Interviewer: What surface does this minibinder cover?

Designer: It covers strands and adjoining loops of a YdhG-like domain-containing protein from Bacteroides reticulotermitis, where aromatic and methionine side chains lie among charged ones. All structures and binding outcomes here come from computation, not measurement.

Interviewer: The target sequence is: MITTDQYYTKFEEPLKGALLALRTYILHTDPAIREGVRYKIPFFYYKEWRLAFLWVKKKNIILGIISDYRLCPDGSKKDGMRMITIDPNEDFEIEIISRELNKQIALYKEASIQS

The starting binder is: QERRLAREIMRDLAELIVEALEEHSDDIFDYVDDAFDRRVESDPNGPLSEDTQRRLMSAIADMLFRLDEVFGETSESELRRLAEARIDRFLRP

Predicted complex (target, then binder):
Amino acid sequence: MITTDQYYTKFEEPLKGALLALRTYILHTDPAIREGVRYKIPFFYYKEWRLAFLWVKKKNIILGIISDYRLCPDGSKKDGMRMITIDPNEDFEIEIISRELNKQIALYKEASIQS
Amino acid sequence: QERRLAREIMRDLAELIVEALEEHSDDIFDYVDDAFDRRVESDPNGPLSEDTQRRLMSAIADMLFRLDEVFGETSESELRRLAEARIDRFLRP
């Protein structure tokens, strides 16, 4: 089993630094976010809800923002997942990333209140 | 036509996911991505647009997460039904 630290340290620059920065931004978005590993890649959860993953595809980073199926168990909504491609040699679109993460977390907070 | 090809690709990947979940669960994300890349590159009519490829990979990853969530609790026929529902939803305008 690979640990989260082992995942990040296996990459060379500029991927390693970019991944670590993204990890920090994601975790800083909300204190209830926690990190794990699934499918051999970093997975982020808001409490028990699936929130995001970081995945290296070739020379780019894919930030996936997950809409947990429990928000719509009957599957009536269109695909809610969003993949943001990040070039590790360029500045991050932090405002877009932060907005998408907070939007998803707000949905989870609302669903938790209704439960 | 691009829509018809997208449907065929999603069906191919759905079948691969259903078959692979038992033995490739730990590396299934990379496994599926590799299969997707090979499937797209093998198209005799040339590759899909980059935008369509990105939307397809997102839809396939969402389908993978949903099928994995219920794998082991659901019959193979129900897994196929769930996959088809997501394919239809992706292709709806």

How do they meet?

Designer: Mainly through binder helices 2 and 3, whose Phe29 and Phe65 rest against target aromatics. Binder Asp68 and Glu69 pair with target Arg38 and Arg50. Each candidate is compared with the baseline, the best design so far.

Interviewer: If p.Asp27Asn + p.Asp30Ala + p.Arg54Ala were the only changes to the binder, would binding stay the same?

Designer: No, it is predicted to fall sharply. Originally, binder Asp27 touches target Lys40, Asp30 hydrogen-bonds to target Trp55, and Arg54 grazes target Thr85. Alanine cannot make that hydrogen bond, but the candidate has no reliable placement, so the cause is uncertain.

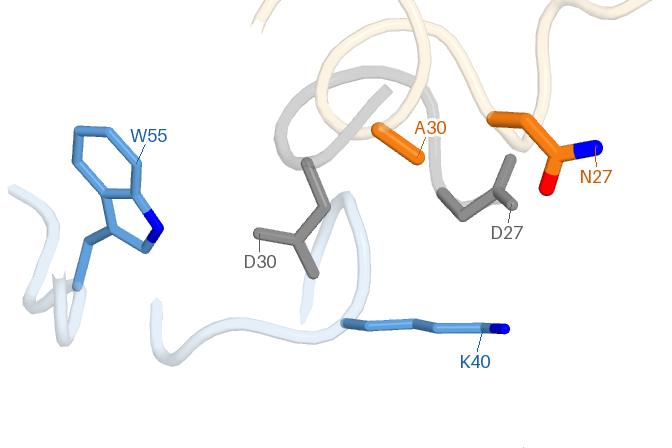
Swaps p.Asp30Ala + p.Asp27Asn are overlaid on the earlier pose near target Lys40 and Trp55, with old side chains gray, new ones orange and target residues blue. The close-ups each come from a single predicted structure, whose polar contacts are dashed; only those that persist from model to model count as bonds in the text.

Interviewer: Verdict on p.Ile28Leu + p.Ser58Ala + p.Leu82Ile?

Designer: Neutral, as modelled. Binder position 28 still meets target Tyr39, and 82 stays off the interface. Binder Ala58 keeps target Met83 but loses serine's hydrogen bond to the target's Met81 backbone, suggesting that bond is dispensable.

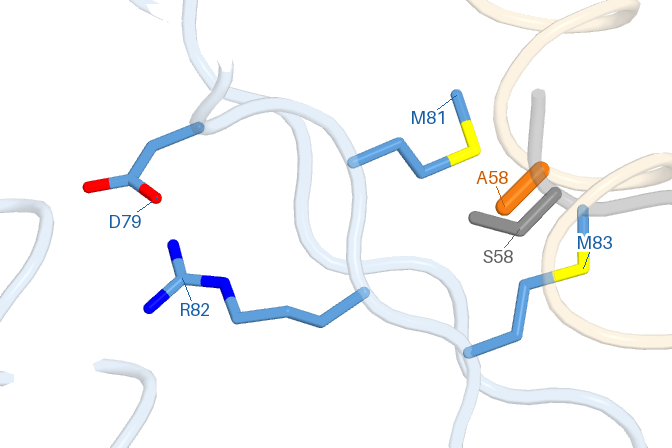
Swap p.Ser58Ala appears beside target Met81 and Met83.

Interviewer: Does p.Arg54Leu impair binding?

Designer: No, it improves predicted binding and becomes the baseline. On helix 3, an arginine that hardly reaches target Thr85 gives way to a leucine lying against target Met83. A nonpolar side chain probably suits that greasy methionine better.

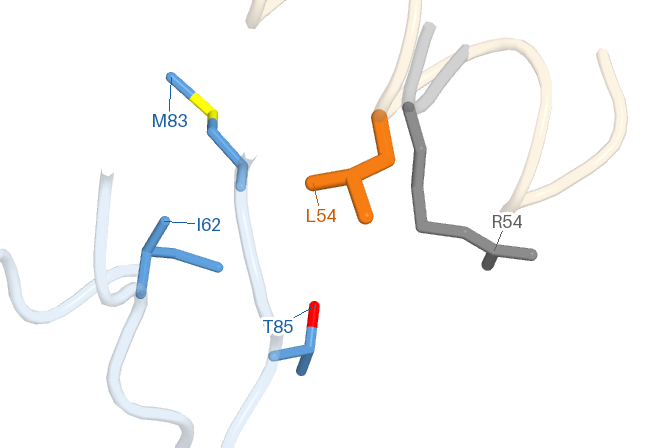
Swap p.Arg54Leu appears with target Ile62, Met83 and Thr85.

Interviewer: True or false: p.Asp33Leu + p.Ser58Met + p.Arg66Thr would boost affinity.

Designer: False; computed affinity goes down. Binder Leu33 loses aspartate's salt bridge to target Lys57, while Thr66 keeps target Tyr69. The larger binder Met58 reaches target Arg82 as well as Met83, and binder Leu54 loses its hold on that methionine. Crowding is one possible cause.

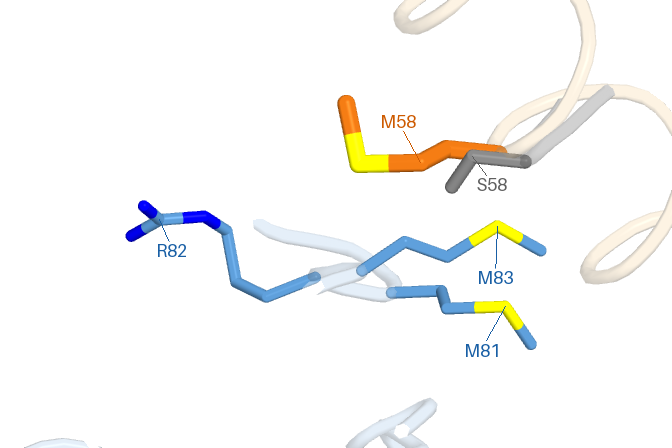
Swap p.Ser58Met appears with target Met81, Arg82 and Met83.

Interviewer: With only p.Asp26Glu + p.Phe65Ile + p.Glu69Asp changed, would binding remain the same?

Designer: No, it is expected to increase, and all three swaps carry forward. In a binder loop, position 26 goes from glancing contact to a backbone hydrogen bond with target Lys40. On helix 3, Asp69 pairs with target Arg38 as well as Arg50, so the shorter acid may fit this basic spot better. Binder Ile65 touches only target Phe43 and Arg50, giving up much of phenylalanine's reach. No swap can be credited alone.

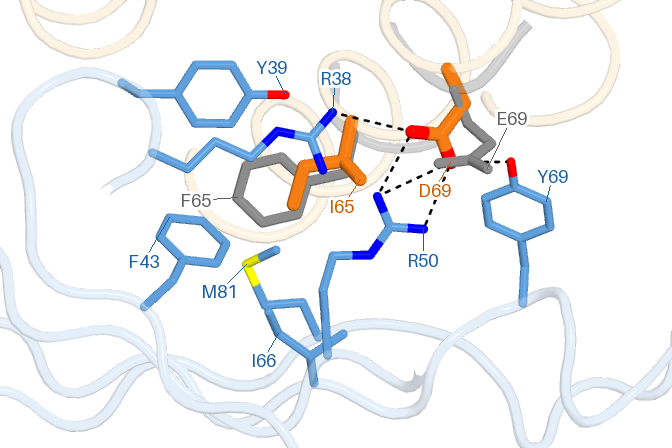
Swaps p.Phe65Ile + p.Glu69Asp appear with target Arg38, Phe43, Arg50 and Tyr69.

Interviewer: Verdict on p.His24Gly + p.Met57Leu + p.Asp62Gln + p.Ile65Met?

Designer: Detrimental, by prediction. Binder Leu57 adds target Lys57, Gln62 keeps its neighbours, and Met65 trades target Arg50 for target Tyr39, Ile66 and Met81. Binder Arg89 loses a hydrogen bond, but the contacts offer no clear explanation. Away from the interface, glycine might loosen helix 1.

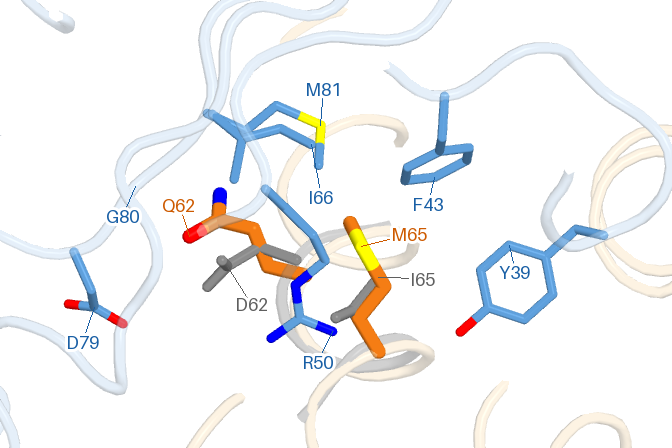
Swaps p.Ile65Met + p.Asp62Gln appear with target Tyr39, Phe43, Gly80 and Met81.

Interviewer: Does p.Phe29Ile + p.Ala61Ile + p.Asp62Gln + p.Ile65Phe impair binding?

Designer: No; modelled binding is left intact. Binder Ile29 trades target Ile41 and Phe53 for target Phe43, Ile61 and Phe65 spread their packing, and Gln62 hydrogen-bonds to the target backbone. Binder Met57 and Leu64 lose aromatic contacts, perhaps offsetting the gains. The baseline stands.

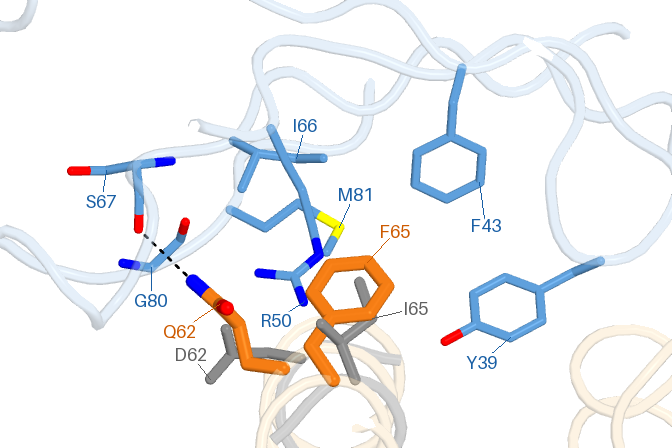
Swaps p.Ile65Phe + p.Asp62Gln appear with target Phe43, Ser67, Gly80 and Met81.

Interviewer: True or false: p.Arg66Gln would boost affinity.

Designer: False; predicted affinity stays level. Glutamine leans on target Tyr69 as arginine does, so this helix 3 position apparently needs no charge here.

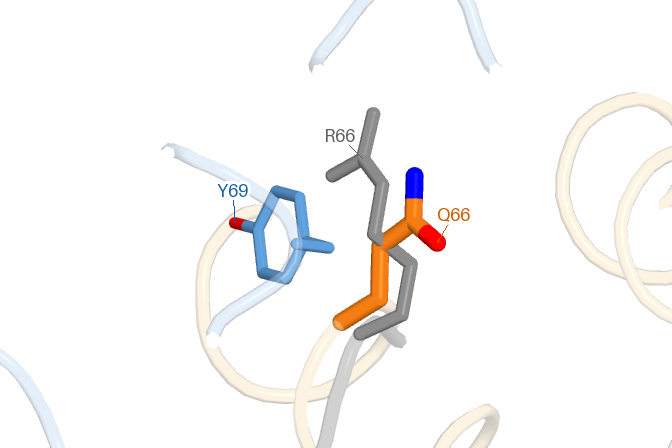
Swap p.Arg66Gln appears beside target Tyr69.

Interviewer: Would binding be unchanged by p.Phe29Gln + p.Asp37Leu + p.Arg86Met?

Designer: No, it is computed to drop steeply, with no trustworthy bound arrangement. In the baseline, binder Phe29 nestles among target Tyr39, Ile41, Phe53 and Trp55, while binder Asp37 and Arg86 pair with target Lys57 and Asp79. Polarity in that nonpolar patch and the missing charges could both contribute.

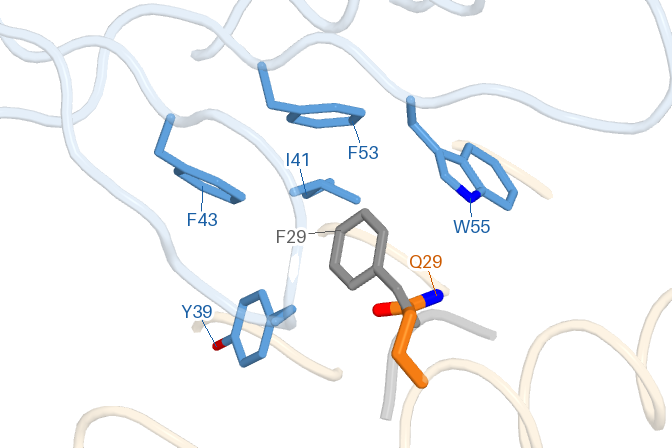
Swap p.Phe29Gln is overlaid on the earlier pose near target Tyr39, Ile41, Phe53 and Trp55.

Interviewer: Verdict on p.Ile28Met + p.Ile65Leu + p.Pro93Ser?

Designer: Neutral in the predictions. Binder Met28 retains target Tyr39, and position 93 remains free. Binder Leu65 adds target Tyr39 and Met81, while binder Leu64 leaves that tyrosine. These nonpolar exchanges seem tolerated.

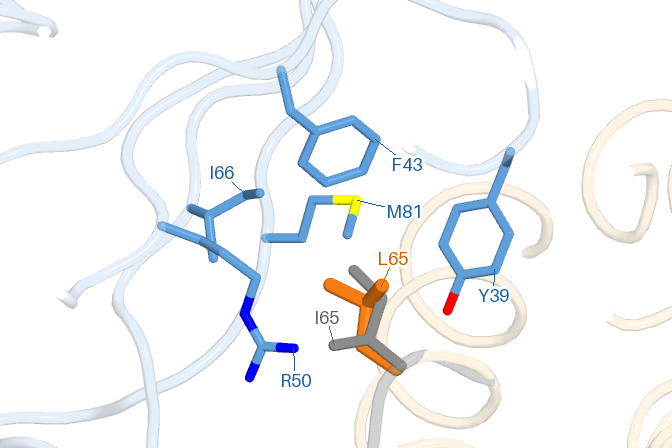
Swap p.Ile65Leu appears with target Tyr39, Phe43, Arg50 and Met81.

Interviewer: Does p.Phe29Ile + p.Met57Leu + p.Ser58Gly + p.Arg92Ala weaken binding?

Designer: No; it is expected to hold steady. Binder Ile29 keeps target Tyr39 and Trp55 but loses target Ile41 and Phe53, suggesting a ring is optional. Binder Leu57 adds target Lys57, Gly58 nearly lets go of target Met83, and position 92 still has no lasting partner.

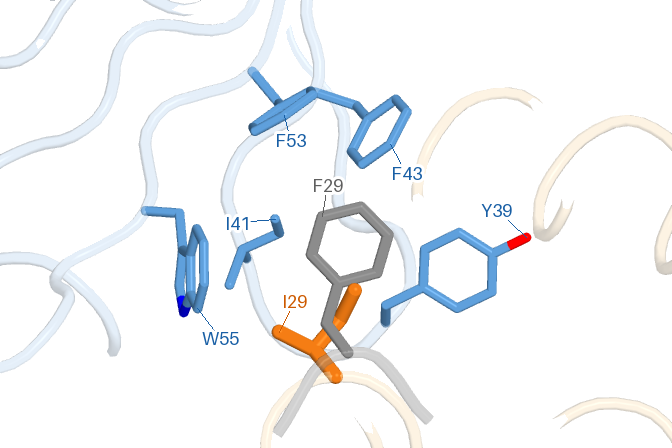
Swap p.Phe29Ile appears with target Tyr39, Ile41, Phe53 and Trp55.

Interviewer: True or false: p.Phe29Ile + p.Asp33Gly + p.Ala61Ile + p.Glu84Gln would raise affinity.

Designer: True, predicted affinity goes up, making this the baseline. Where binder Ala61 meets only target Met81, isoleucine also reaches target Phe53, Trp55 and Met83, plausibly filling nonpolar space as binder Ile29 leaves target Phe53. Binder Gly33 gives up the salt bridge to target Lys57, Glu41 gains one to target Lys58, and Gln84 stays clear. Both isoleucines also occur in an earlier neutral candidate, so context seems to matter.

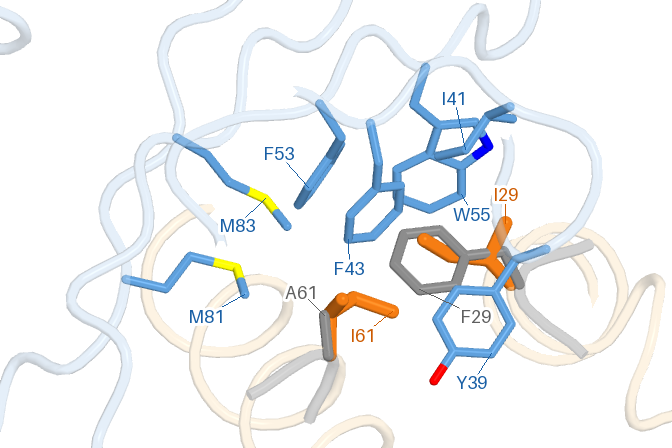
Swaps p.Phe29Ile + p.Ala61Ile appear with target Tyr39, Phe53, Trp55, Met81 and Met83.

Interviewer: If p.Gly33Lys + p.Asp37Thr + p.Leu54Ile + p.Arg89Asn were the only differences, would binding stay the same?

Designer: No, modelled binding decreases greatly. Binder Thr37 loses the salt bridge to target Lys57, and Lys33, against target Trp55, may bring unwelcome positive charge nearby. Binder Ile54 keeps target Met83. On helix 4, Asn89 only brushes a target loop that arginine packs against and hydrogen-bonds to.

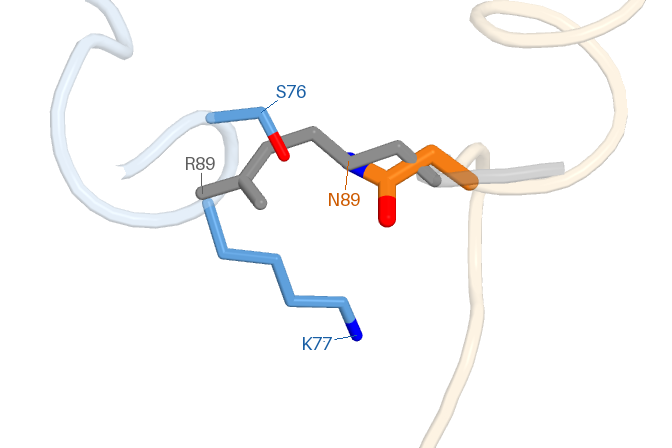
Swap p.Arg89Asn appears near target Ser76 and Lys77, with the old binder overlaid on the new pose.

Interviewer: Verdict on p.Ile29Tyr + p.Asp68Ser + p.Asp69Tyr + p.Arg86Lys?

Designer: Strongly detrimental, as computed. Both new tyrosines add packing, but binder positions 68 and 69 lose their salt bridges to the target's Arg38 and Arg50 pair, and Lys86 loses the one to target Asp74. Extra packing apparently cannot replace that charge pairing.

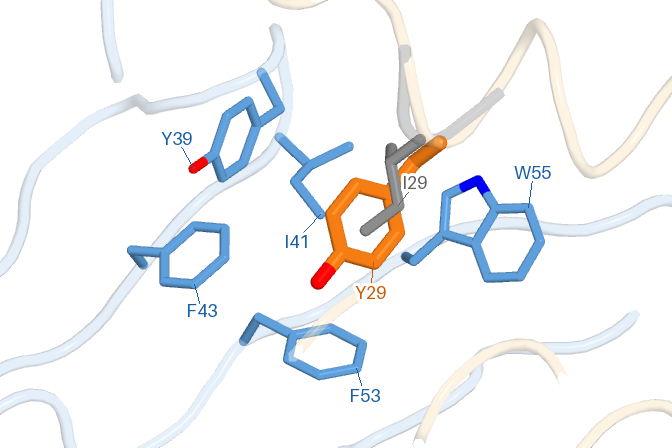
Swap p.Ile29Tyr appears with target Tyr39, Phe43, Phe53 and Trp55.

Interviewer: Does p.Ile29Glu + p.Ser58Phe + p.Ile65Leu + p.Arg66Lys impair binding?

Designer: Yes, predicted binding is badly impaired. Binder Glu29 hydrogen-bonds to target Trp55 but abandons target Tyr39 and Ile41, and binder Asp30 loses its own bond to that tryptophan. Binder Phe58 keeps both target methionines, Leu65 packs more widely, and Lys66 loses the pairing with target Asp74. Charge in the nonpolar patch is a likely cost, though not isolated.

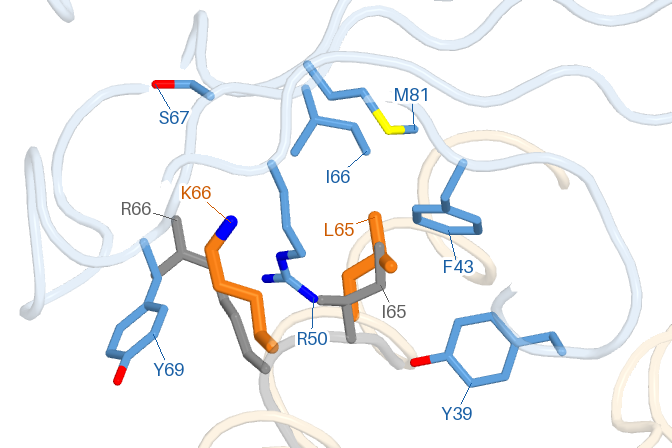
Swaps p.Ile65Leu + p.Arg66Lys appear with target Phe43, Arg50 and Tyr69.

Interviewer: True or false: p.Ile29Arg would boost affinity.

Designer: False; computed affinity plunges. Arginine still touches target Tyr39 and Ile41, even bonding to the tyrosine's backbone, but loses target Trp55. Binder Asp30, Leu54 and Asp62 lose contacts too. This lone swap supports the inference that position 29 needs a nonpolar side chain, probably because burying charge is costly.

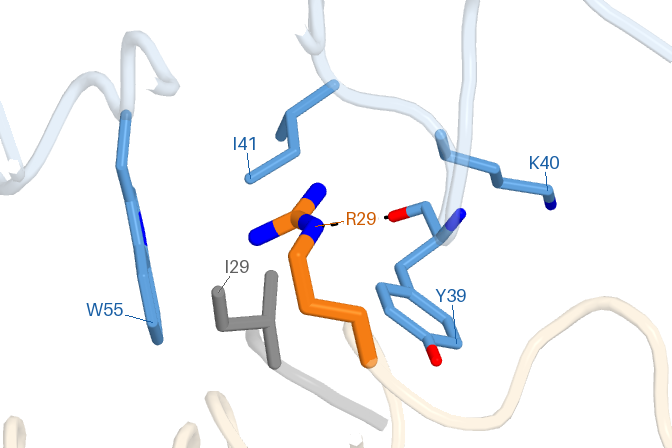
Swap p.Ile29Arg appears with target Tyr39, Ile41 and Trp55.

Interviewer: Would binding remain the same with p.Asp30Leu + p.Ser58Leu + p.Asp69Trp + p.Arg89Ser?

Designer: No, a large decrease is predicted. Binder Leu30 and Trp69 offer only packing in place of a hydrogen bond to target Trp55 and salt bridges to target Arg38 and Arg50. Binder Ser89 scarcely reaches the target loop. Binder Leu58 adds target Arg82 while Leu54 loses target Met83. Any of these losses could matter.

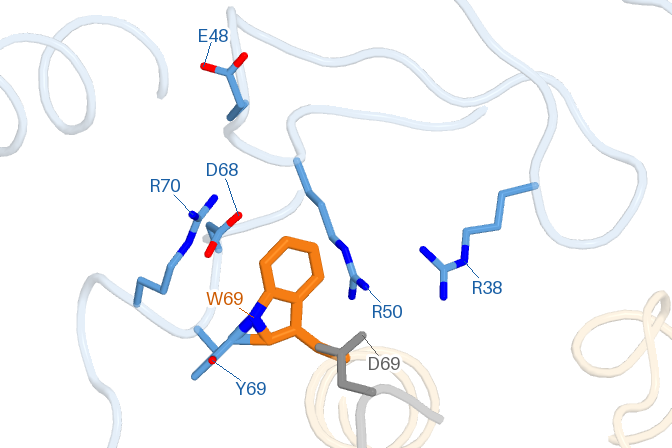
Swap p.Asp69Trp appears with target Arg38, Arg50 and Tyr69.

Interviewer: Verdict on p.Leu5His + p.Val32Leu + p.Pro93Gln?

Designer: Neutral, as modelled. Binder positions 5 and 32 have no stable target contact before or after, and the previously free position 93 merely skims a target loop, which fits the lack of effect.

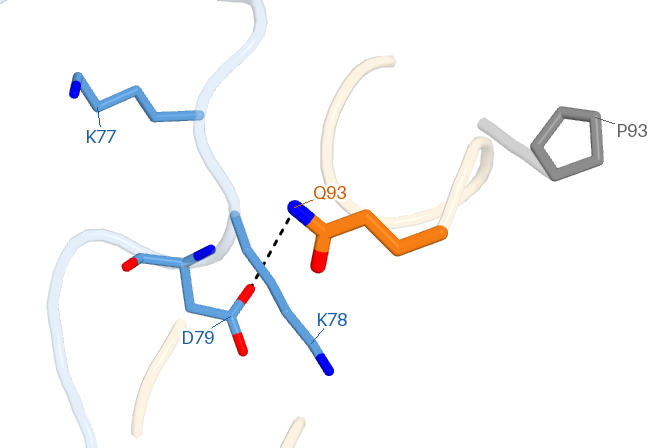
Swap p.Pro93Gln appears near target Lys77, Lys78 and Asp79, with the old binder overlaid on the new pose.

Interviewer: Which design comes out best overall?

Designer: The one carrying p.Asp26Glu + p.Phe29Ile + p.Asp33Gly + p.Arg54Leu + p.Ala61Ile + p.Phe65Ile + p.Glu69Asp + p.Glu84Gln. It is predicted to bind far better than the start, with a confidently modelled interface.

Its sequence is: QERRLAREIMRDLAELIVEALEEHSEDIIDYVGDAFDRRVESDPNGPLSEDTQLRLMSAIIDMLIRLDDVFGETSESELRRLAQARIDRFLRP

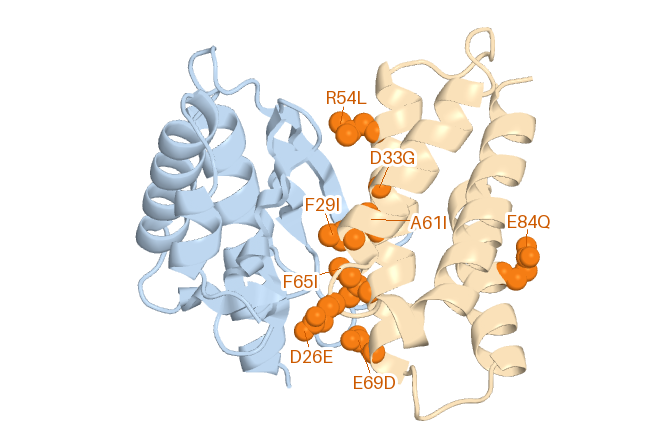
The final complex shows the target in pale blue and the binder in pale orange, with side chains that differ from the start as orange spheres.

Interviewer: What does this target want from a binder?

Designer: The predictions favor a nonpolar centre: binder Ile29 against target Tyr39, Ile41 and Trp55, binder Ile61 between the target's aromatics and methionines, Ile65 or leucine on target Phe43, and Leu54 on target Met83. Only Leu54's benefit is shown in isolation.

Around that centre, they favor binder acids at 68 and 69 for the target's Arg38 and Arg50 pair, at 37 and 41 for target Lys57 and Lys58, and at 30 for target Trp55, with binder Arg89 reaching the loop around target Gly75. That evidence comes from combined swaps. They argue against charged or polar side chains at binder position 29, possibly against bulk at 58, and against trading the salt bridges at 68 and 69 for more packing.